# A nanobody against a helical prophage protein

A phenylalanine juts from a helix of the target, a prophage protein from Enterobacteriaceae. Around it lie aliphatic side chains, a glutamate and two arginines, with a proline-bearing loop at the far edge of the site. The binder is a 118-residue nanobody, numbered sequentially along its chain rather than by an antibody scheme. All structures here are models, and computation, not experiment, decides whether a change helps binding, hurts it or leaves it alone.

Target sequence: MRDDRFNSLKQEFSGVPDDAADALSSISEIMRVAFFFLCTDERRDTGLNILDIAANYADFVTEAVLRKTTDGD

Starting nanobody: QVQLVETGGGLVQPGGSLKLSCAASGSISDLLAVGWYRQAPGKQRELVATMTRRVTYISEDSVKGRFTISRDNAKNTVYLQMNSLKPEDTAVYYCNAPIYRDSIEEYWGQGTQVTVSS

Computed backbone of the complex, before any changes:
Amino acid sequence: MRDDRFNSLKQEFSGVPDDAADALSSISEIMRVAFFFLCTDERRDTGLNILDIAANYADFVTEAVLRKTTDGD
Amino acid sequence: QVQLVETGGGLVQPGGSLKLSCAASGSISDLLAVGWYRQAPGKQRELVATMTRRVTYISEDSVKGRFTISRDNAKNTVYLQMNSLKPEDTAVYYCNAPIYRDSIEEYWGQGTQVTVSS
């Protein structure tokens, strides 16, 4: 991942968990909220936007974990 | 069973601010999301903002930068801070919480009136 993308995600997800276990729990919650909205026609666009947040959060946590393990050598 | 009670509505001048509160009878840590909807006269109810435990979403471009959603778990309360209010923000504001996991159900508050007028 490019550093400018990672820094943008880091700013977007400031103050949220970046460890795999807590982040996965949070991602699961966000995805269930997105699924609820996607099942409602009048709220489908909201569901898509929230699902995009979940995907970006997963990208952030994946890169944050990889960078920590590389730095921790 | 969760009960949601909204407070903080009222009459305010254009450019003013209000902070809405949504108090839950249960722990808000057990809810997947808590959000705010609004319904103006003659219009459909629309999502304004929602948040999970950690992540927020503001649905309308016209309120981005003016409205902020937050939560205080110690007070079991979710807030909607509304700044730079416009007459177009006049509506009944409802708190809403969808149930997570094994049931599809939503909890709604009774609503609080926000009126932005000269």
């Amino acid at each position: 991942m490019r550093d400018d993308r990672f820094n943008s995600l880091k700013q977007e997800f400031s103050g949220v968990p970046d460890d795999a276990a807590d982040a996965l729990s949070s991602i699961s919650e966000i995805m269930r909220v997105a699924f609820f909205f996607l099942c409602t026609d009048e709220r489908r666009d909201t569901g898509l936007n929230i699902l995009d947040i979940a995907a970006n959060y997963a990208d952030f946590v994946t890169e944050a974990v990889l960078r920590k393990t590389t730095d921790g050598d | 069973q969760v009960q949601l009670v909204e407070t903080g509505g009222g009459l305010v001048q254009p450019g003013g601010s209000l902070k809405l509160s949504c108090a839950a009878s249960g722990s808000i840590s057990d809810l997947l999301a808590v959000g705010w909807y609004r319904q103006a006269p003659g219009k459909q109810r629309e999502l304004v903002a929602t948040m999970t435990r950690r992540v927020t979403y503001i649905s309308e471009d016209s309120v981005k930068g003016r409205f902020t959603i937050s939560r205080d778990n110690a007070k079991n309360t979710v807030y909607l801070q509304m700044n730079s209010l416009k007459p177009e923000d006049t509506a009944v504001y409802y708190c809403n919480a969808p149930i997570y996991r094994d049931s599809i159900e939503e909890y709604w508050g009774q609503g609080t009136q926000v009126t932005v007028s000269s």

At the outset, CDR1 rests on target Glu29 and Val33, CDR2 stretches from target Pro17 to Ile50 and Ile53, and CDR3 gathers around target Phe36. Each step makes one or two swaps in the template, the best design so far, and is compared with it.

## R54Y+Y57F

With R54Y+Y57F in CDR2, computed binding goes up sharply. Binder Arg54 lay against target Pro17, and the tyrosine covers Val16 as well, a nonpolar patch that suits a ring. At binder position 57, losing the hydroxyl removes a hydrogen bond to target Asn49, but the phenylalanine still packs on Asn49, Ile50 and Ile53 and adds Thr46. Nearby, binder Arg53 gains a hydrogen bond to target Ser25. The credit cannot be divided between the swaps, and both enter the template.

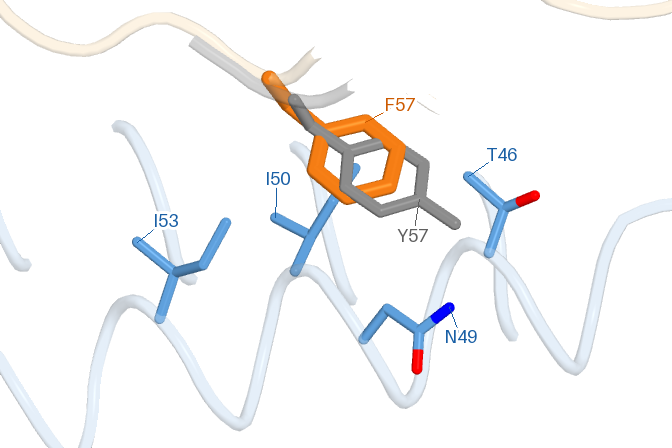
Y57F beside target Thr46, Asn49, Ile50 and Ile53, with the old side chain gray, the new one orange and target residues blue. The close-ups each come from a single predicted structure, whose polar contacts are dashed; the text follows the consensus of the predictions, so the two can differ.

## Y100W

Y100W leaves predicted binding about where it was. Binder Tyr100, in CDR3, only grazes target Arg32, while the tryptophan settles on target Phe35. This aromatic contact at the rim brings no evident benefit, so tyrosine stays.

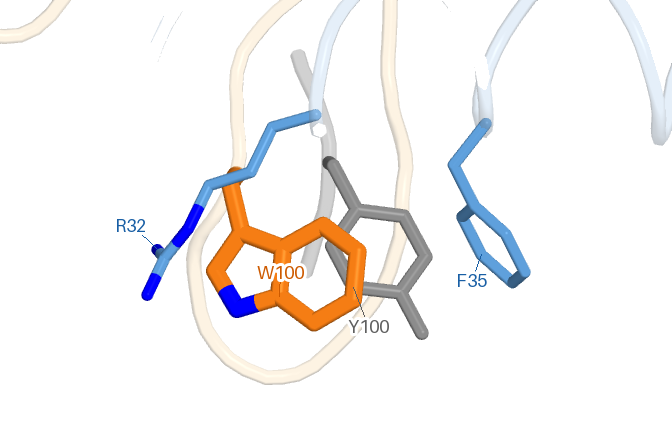
Y100W with target Arg32 and Phe35.

## A33L+F57S

A33L+F57S comes out far behind in the prediction, and the nanobody can no longer be placed with confidence. In the template, binder Ala33 just brushes target Val33, and binder Phe57 covers the patch around target Ile50. Leucine may crowd the first spot and serine may leave the second bare, but either or both could be responsible.

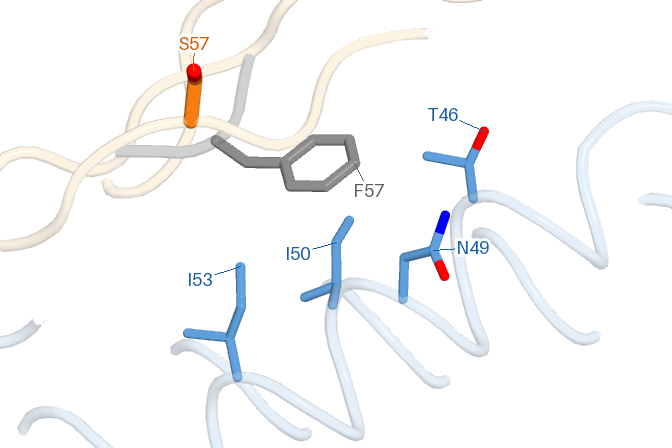
F57S with target Thr46, Asn49, Ile50 and Ile53.

## L32A

L32A is expected to be a much weaker binder. The CDR1 leucine lies across target Glu29, Arg32 and Val33, whereas alanine makes no lasting contact. Even charged residues offer nonpolar surface along their stems, and a methyl group is presumably too short to reach it.

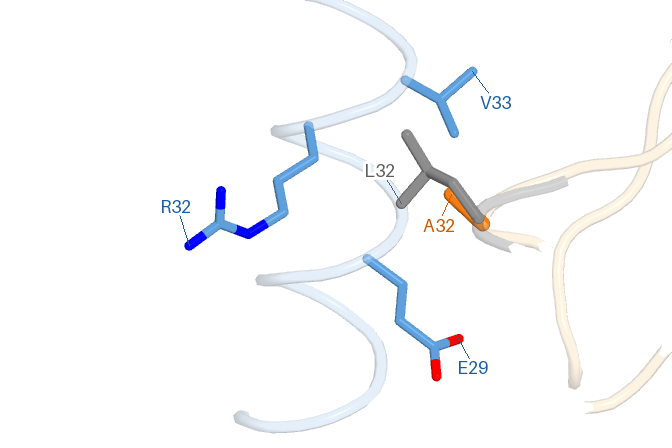
L32A with target Glu29, Arg32 and Val33.

## R53G

Computed binding falls steeply with R53G. Binder Arg53 packs on target Glu29, forms a salt bridge with it and hydrogen-bonds to target Ser25. Glycine keeps only a faint touch on Glu29, and binder Leu32 also slips off target Glu29 and Val33. The arginine seems to steady its neighbours as well as supplying a charge.

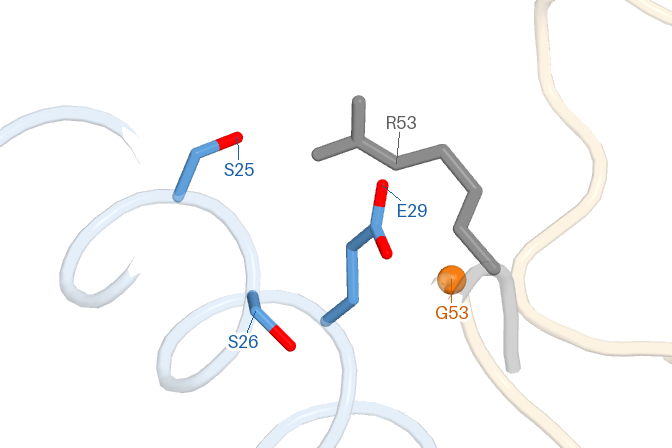
R53G with target Ser25, Ser26 and Glu29.

## Y54E

Y54E is inferior by the score. The glutamate keeps target Pro17 and reaches Ser26, but gives up Val16. Binder Leu32 and Phe57 lose some packing too. A carboxylate is probably a poor substitute for a ring against this nonpolar loop.

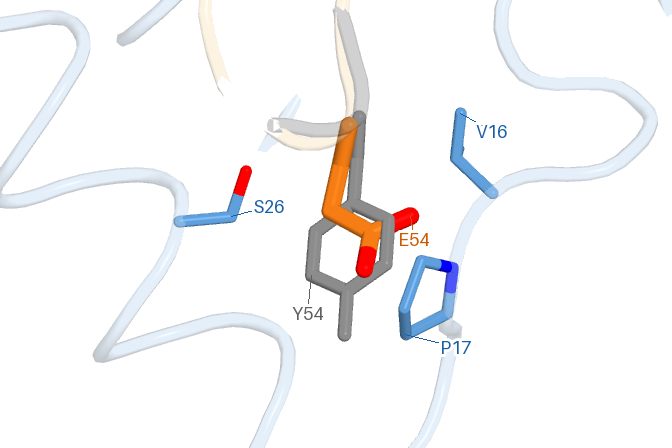
Y54E with target Val16, Pro17 and Ser26.

## L32E+F57Y

The prediction puts L32E+F57Y behind the template. Binder Tyr57 keeps the phenylalanine's packing and restores the hydrogen bond to target Asn49. Binder Glu32, however, loses target Arg32 and Val33 and hardly meets Glu29, whose charge it shares. That makes L32E the likelier cause, though the pair cannot prove it.

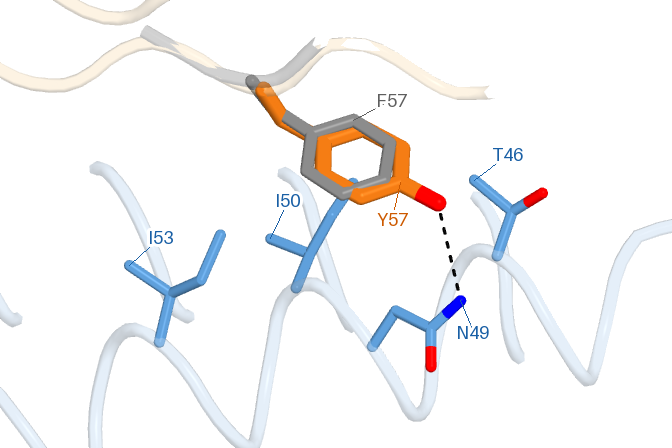
F57Y with target Thr46, Asn49, Ile50 and Ile53.

## Y100Q+I104M

Y100Q+I104M is level with the template by the score. Binder Gln100 lets go of the tyrosine's light contact with target Arg32. Binder Met104 packs on target Phe36 and Cys39, where isoleucine only skimmed Phe36. Either the effects cancel or both are small, and neither swap is kept.

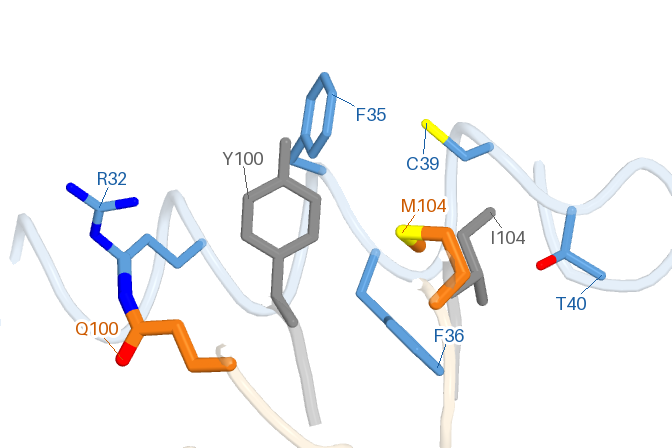
I104M and Y100Q with target Arg32, Phe35, Phe36, Cys39 and Thr40.

## V55G+I104Y

With V55G+I104Y, computed binding drops a long way, and no reliable pose emerges. Binder Val55 had packed on target Ile30 and the target's own Tyr57, a contact glycine has no side chain to make. A rigid tyrosine at binder position 104 might also fit poorly beside target Phe36. The two explanations cannot be separated.

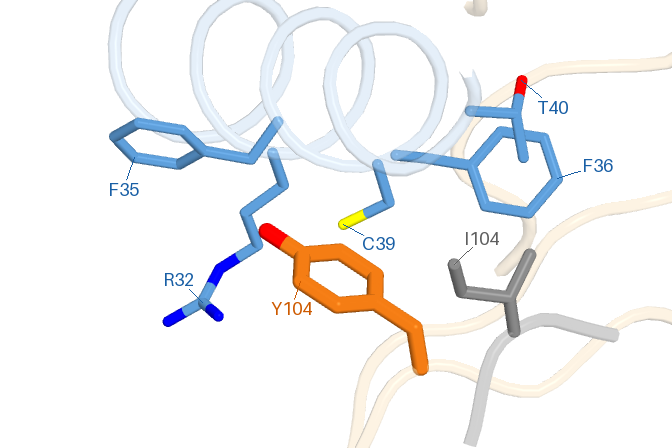
I104Y with target Arg32, Phe35, Phe36, Cys39 and Thr40.

## Y54G

Y54G is far inferior by the score, and the model finds no convincing placement. The ring that covered target Val16 and Pro17 is gone, and glycine may also loosen CDR2. Glutamate, which still reached Pro17, cost less, so having a side chain here appears to matter.

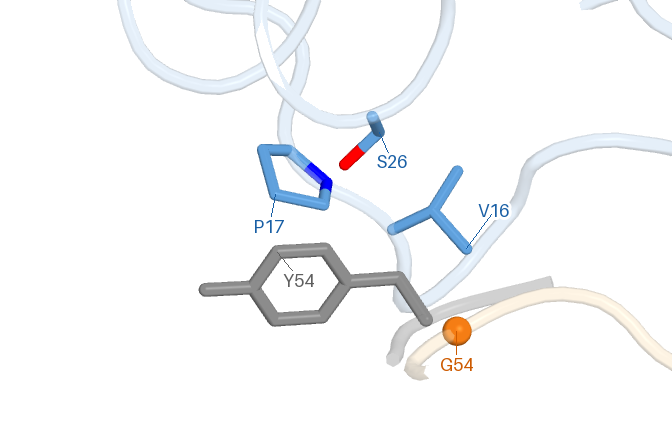
Y54G with target Val16, Pro17 and Ser26.

## Y54W

Computed binding holds steady with Y54W. Tryptophan covers target Val16 and Pro17 as tyrosine does, and extends to Ser26. Either ring apparently satisfies the loop, and the template keeps tyrosine.

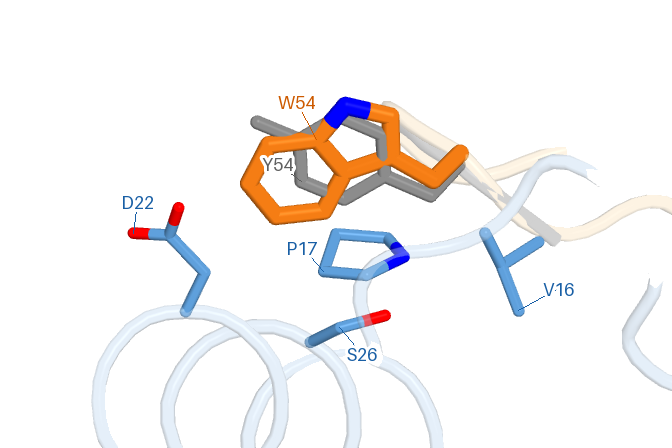
Y54W with target Val16, Pro17, Asp22 and Ser26.

## L32H

L32H is expected to bind more weakly. Histidine packs on target Glu29 and hydrogen-bonds to it, but abandons the leucine's contacts with target Arg32 and Val33. The polar bond evidently does not repay the lost nonpolar packing.

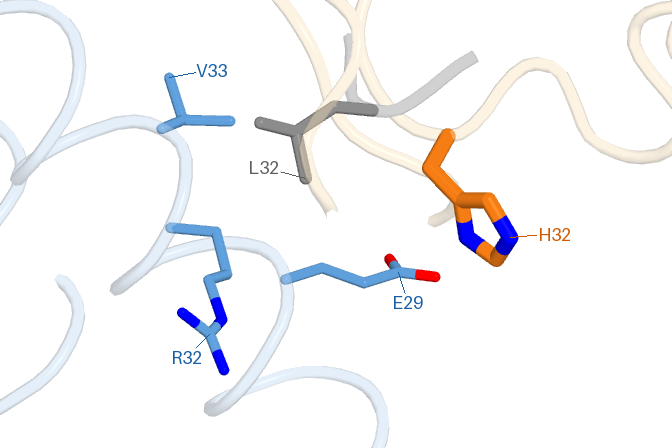
L32H with target Glu29, Arg32 and Val33.

## L32M

L32M ties with the template in the prediction. Methionine gives up target Glu29 but holds Arg32 and Val33, which alanine, glutamate and histidine all lost. This suggests that the position needs a nonpolar chain long enough to reach those two. Leucine stays.

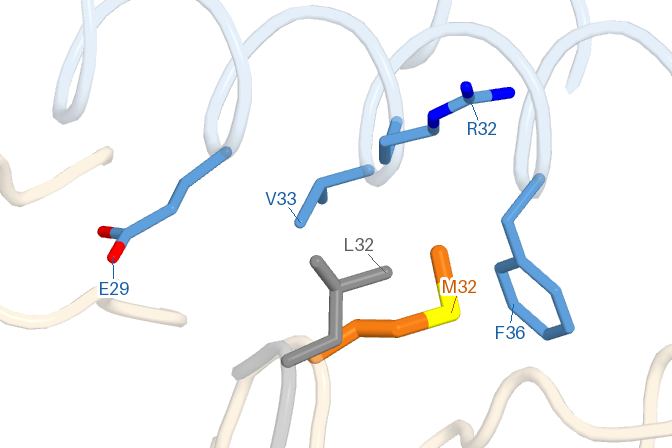
L32M with target Glu29, Arg32, Val33 and Phe36.

## F57I+I99E

F57I+I99E makes little difference to computed binding. Binder Ile57 retains target Ile50 and Ile53 while releasing Thr46 and Asn49, which hints that the two isoleucines are the valuable part of this patch. Binder Ile99 scarcely reached target Phe36, and the glutamate replacing it finds no regular partner. The template is unchanged.

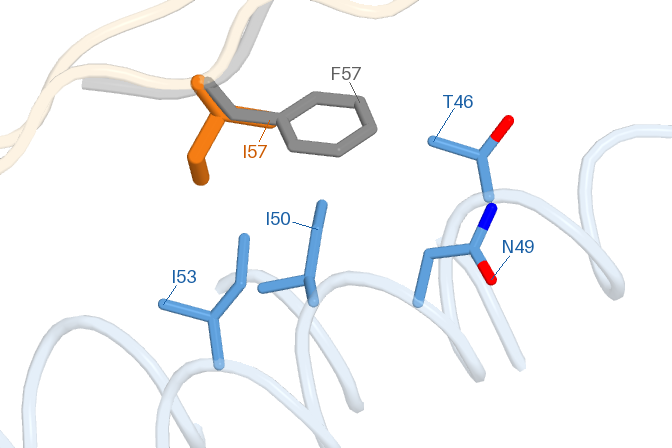
F57I with target Thr46, Asn49, Ile50 and Ile53.

## P98S+Y100R

The prediction barely distinguishes P98S+Y100R from the template. Binder Pro98 packs on target Phe36, which serine only brushes, and binder Arg100 loses the tyrosine's marginal contact with target Arg32. The old contacts seem to contribute little, and the pair is not carried forward.

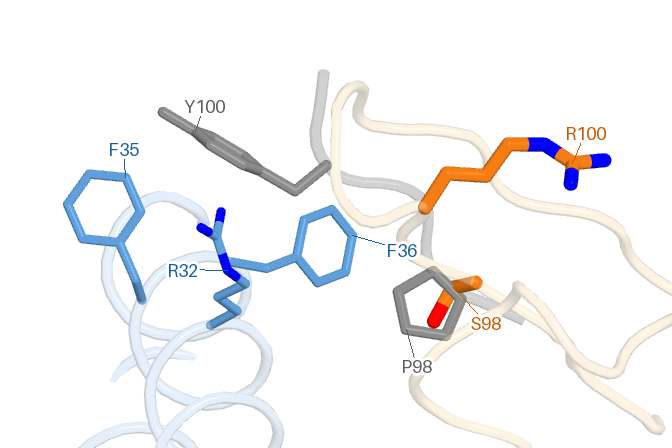
P98S and Y100R with target Arg32, Phe35 and Phe36.

## R53Y

Computed binding goes down with R53Y. Tyrosine barely meets target Glu29, and both the salt bridge and the hydrogen bond to target Ser25 disappear. Binder Val55 and Phe57 also shed contacts. The penalty is milder than with glycine, but bulk does not appear to replace arginine's charge and hydrogen bonding.

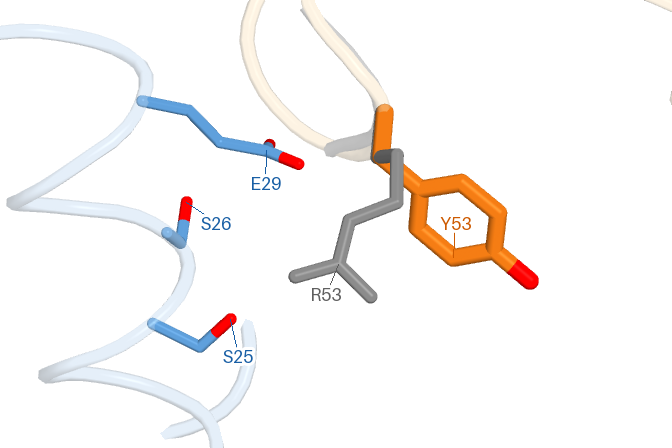
R53Y with target Ser25, Ser26 and Glu29.

## P98L

P98L comes out ahead in the prediction. Proline touched only target Phe36, whereas leucine spans Phe36 and Val33, a turn apart on the helix. Binder Leu47 now packs on target Phe37, and binder Tyr100 packs on and hydrogen-bonds to target Arg32. In exchange, binder Tyr37 loses its hydrogen bond to target Arg43, and binder Phe57 leaves target Thr46. Better filling of the nonpolar centre plausibly explains the gain, and Leu98 joins the template.

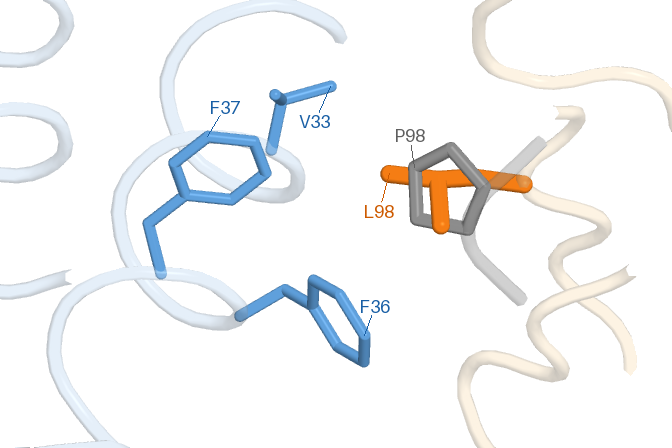
P98L with target Val33, Phe36 and Phe37.

## F57G

F57G is predicted to be a weaker binder than the updated template. Glycine cannot maintain the ring's contacts with target Asn49, Ile50 and Ile53. Binder Ile58 moves onto target Ile50 and binder Tyr37 re-engages target Arg43, but these seem not to compensate for the uncovered patch.

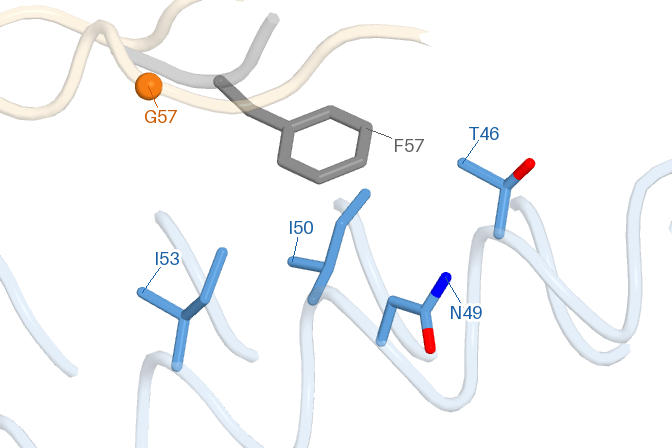
F57G with target Thr46, Asn49, Ile50 and Ile53.

## L98F

By the score, L98F is inferior. The ring keeps target Phe36 but trades Val33 for Phe37, and binder Leu32 loses target Arg32. Proline also missed Val33 and trailed leucine, so fit seems to count for more here than size or aromaticity.

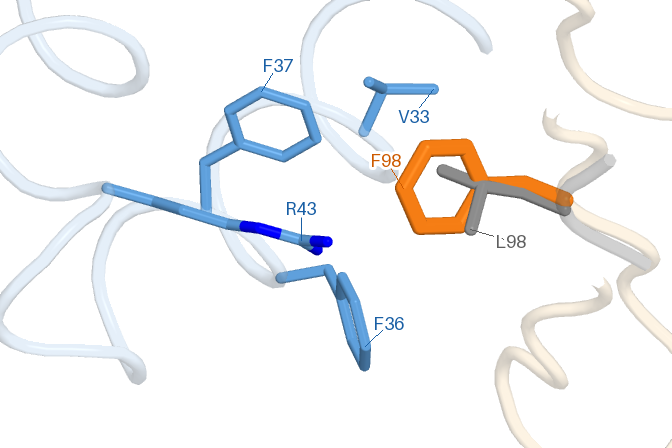
L98F with target Val33, Phe36, Phe37 and Arg43.

## The design with R54Y+Y57F+P98L

The best design overall carries R54Y+Y57F+P98L. Its interface is modelled with confidence, and it is expected to be a much stronger binder than the starting nanobody.

Final sequence: QVQLVETGGGLVQPGGSLKLSCAASGSISDLLAVGWYRQAPGKQRELVATMTRYVTFISEDSVKGRFTISRDNAKNTVYLQMNSLKPEDTAVYYCNALIYRDSIEEYWGQGTQVTVSS

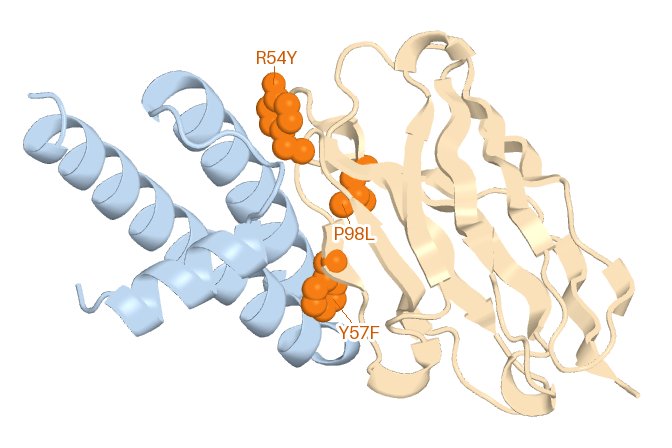
The whole final complex, with the target pale blue, the binder pale orange and the side chains that differ from the start as orange spheres.

## What this target wants

The predictions favor nonpolar cover of the central helix: leucine or methionine at binder position 32, against target Arg32 and Val33, and leucine at binder position 98, across target Val33 and Phe36. In CDR2 they favor arginine at 53 for target Glu29 and Ser25, tyrosine or tryptophan at 54 for the loop at target Pro17, and a hydrophobic residue at 57, phenylalanine or probably isoleucine, for target Ile50 and Ile53.

Binder Val55, on target Ile30 and Tyr57, is prudent to keep, though it was never changed alone. So is the untested salt bridge from binder Glu106 to target Arg43. Binder position 100 tolerated several side chains before Leu98 arrived, as did positions 99 and 104 in some paired swaps.

The predictions argue against glycine at binder positions 53, 54 and 57, small or polar residues at 32, tyrosine at 53, glutamate at 54 and phenylalanine at 98. Extra contacts at the rim bring little computed gain, and a new hydrogen bond is a poor trade when it costs nonpolar packing.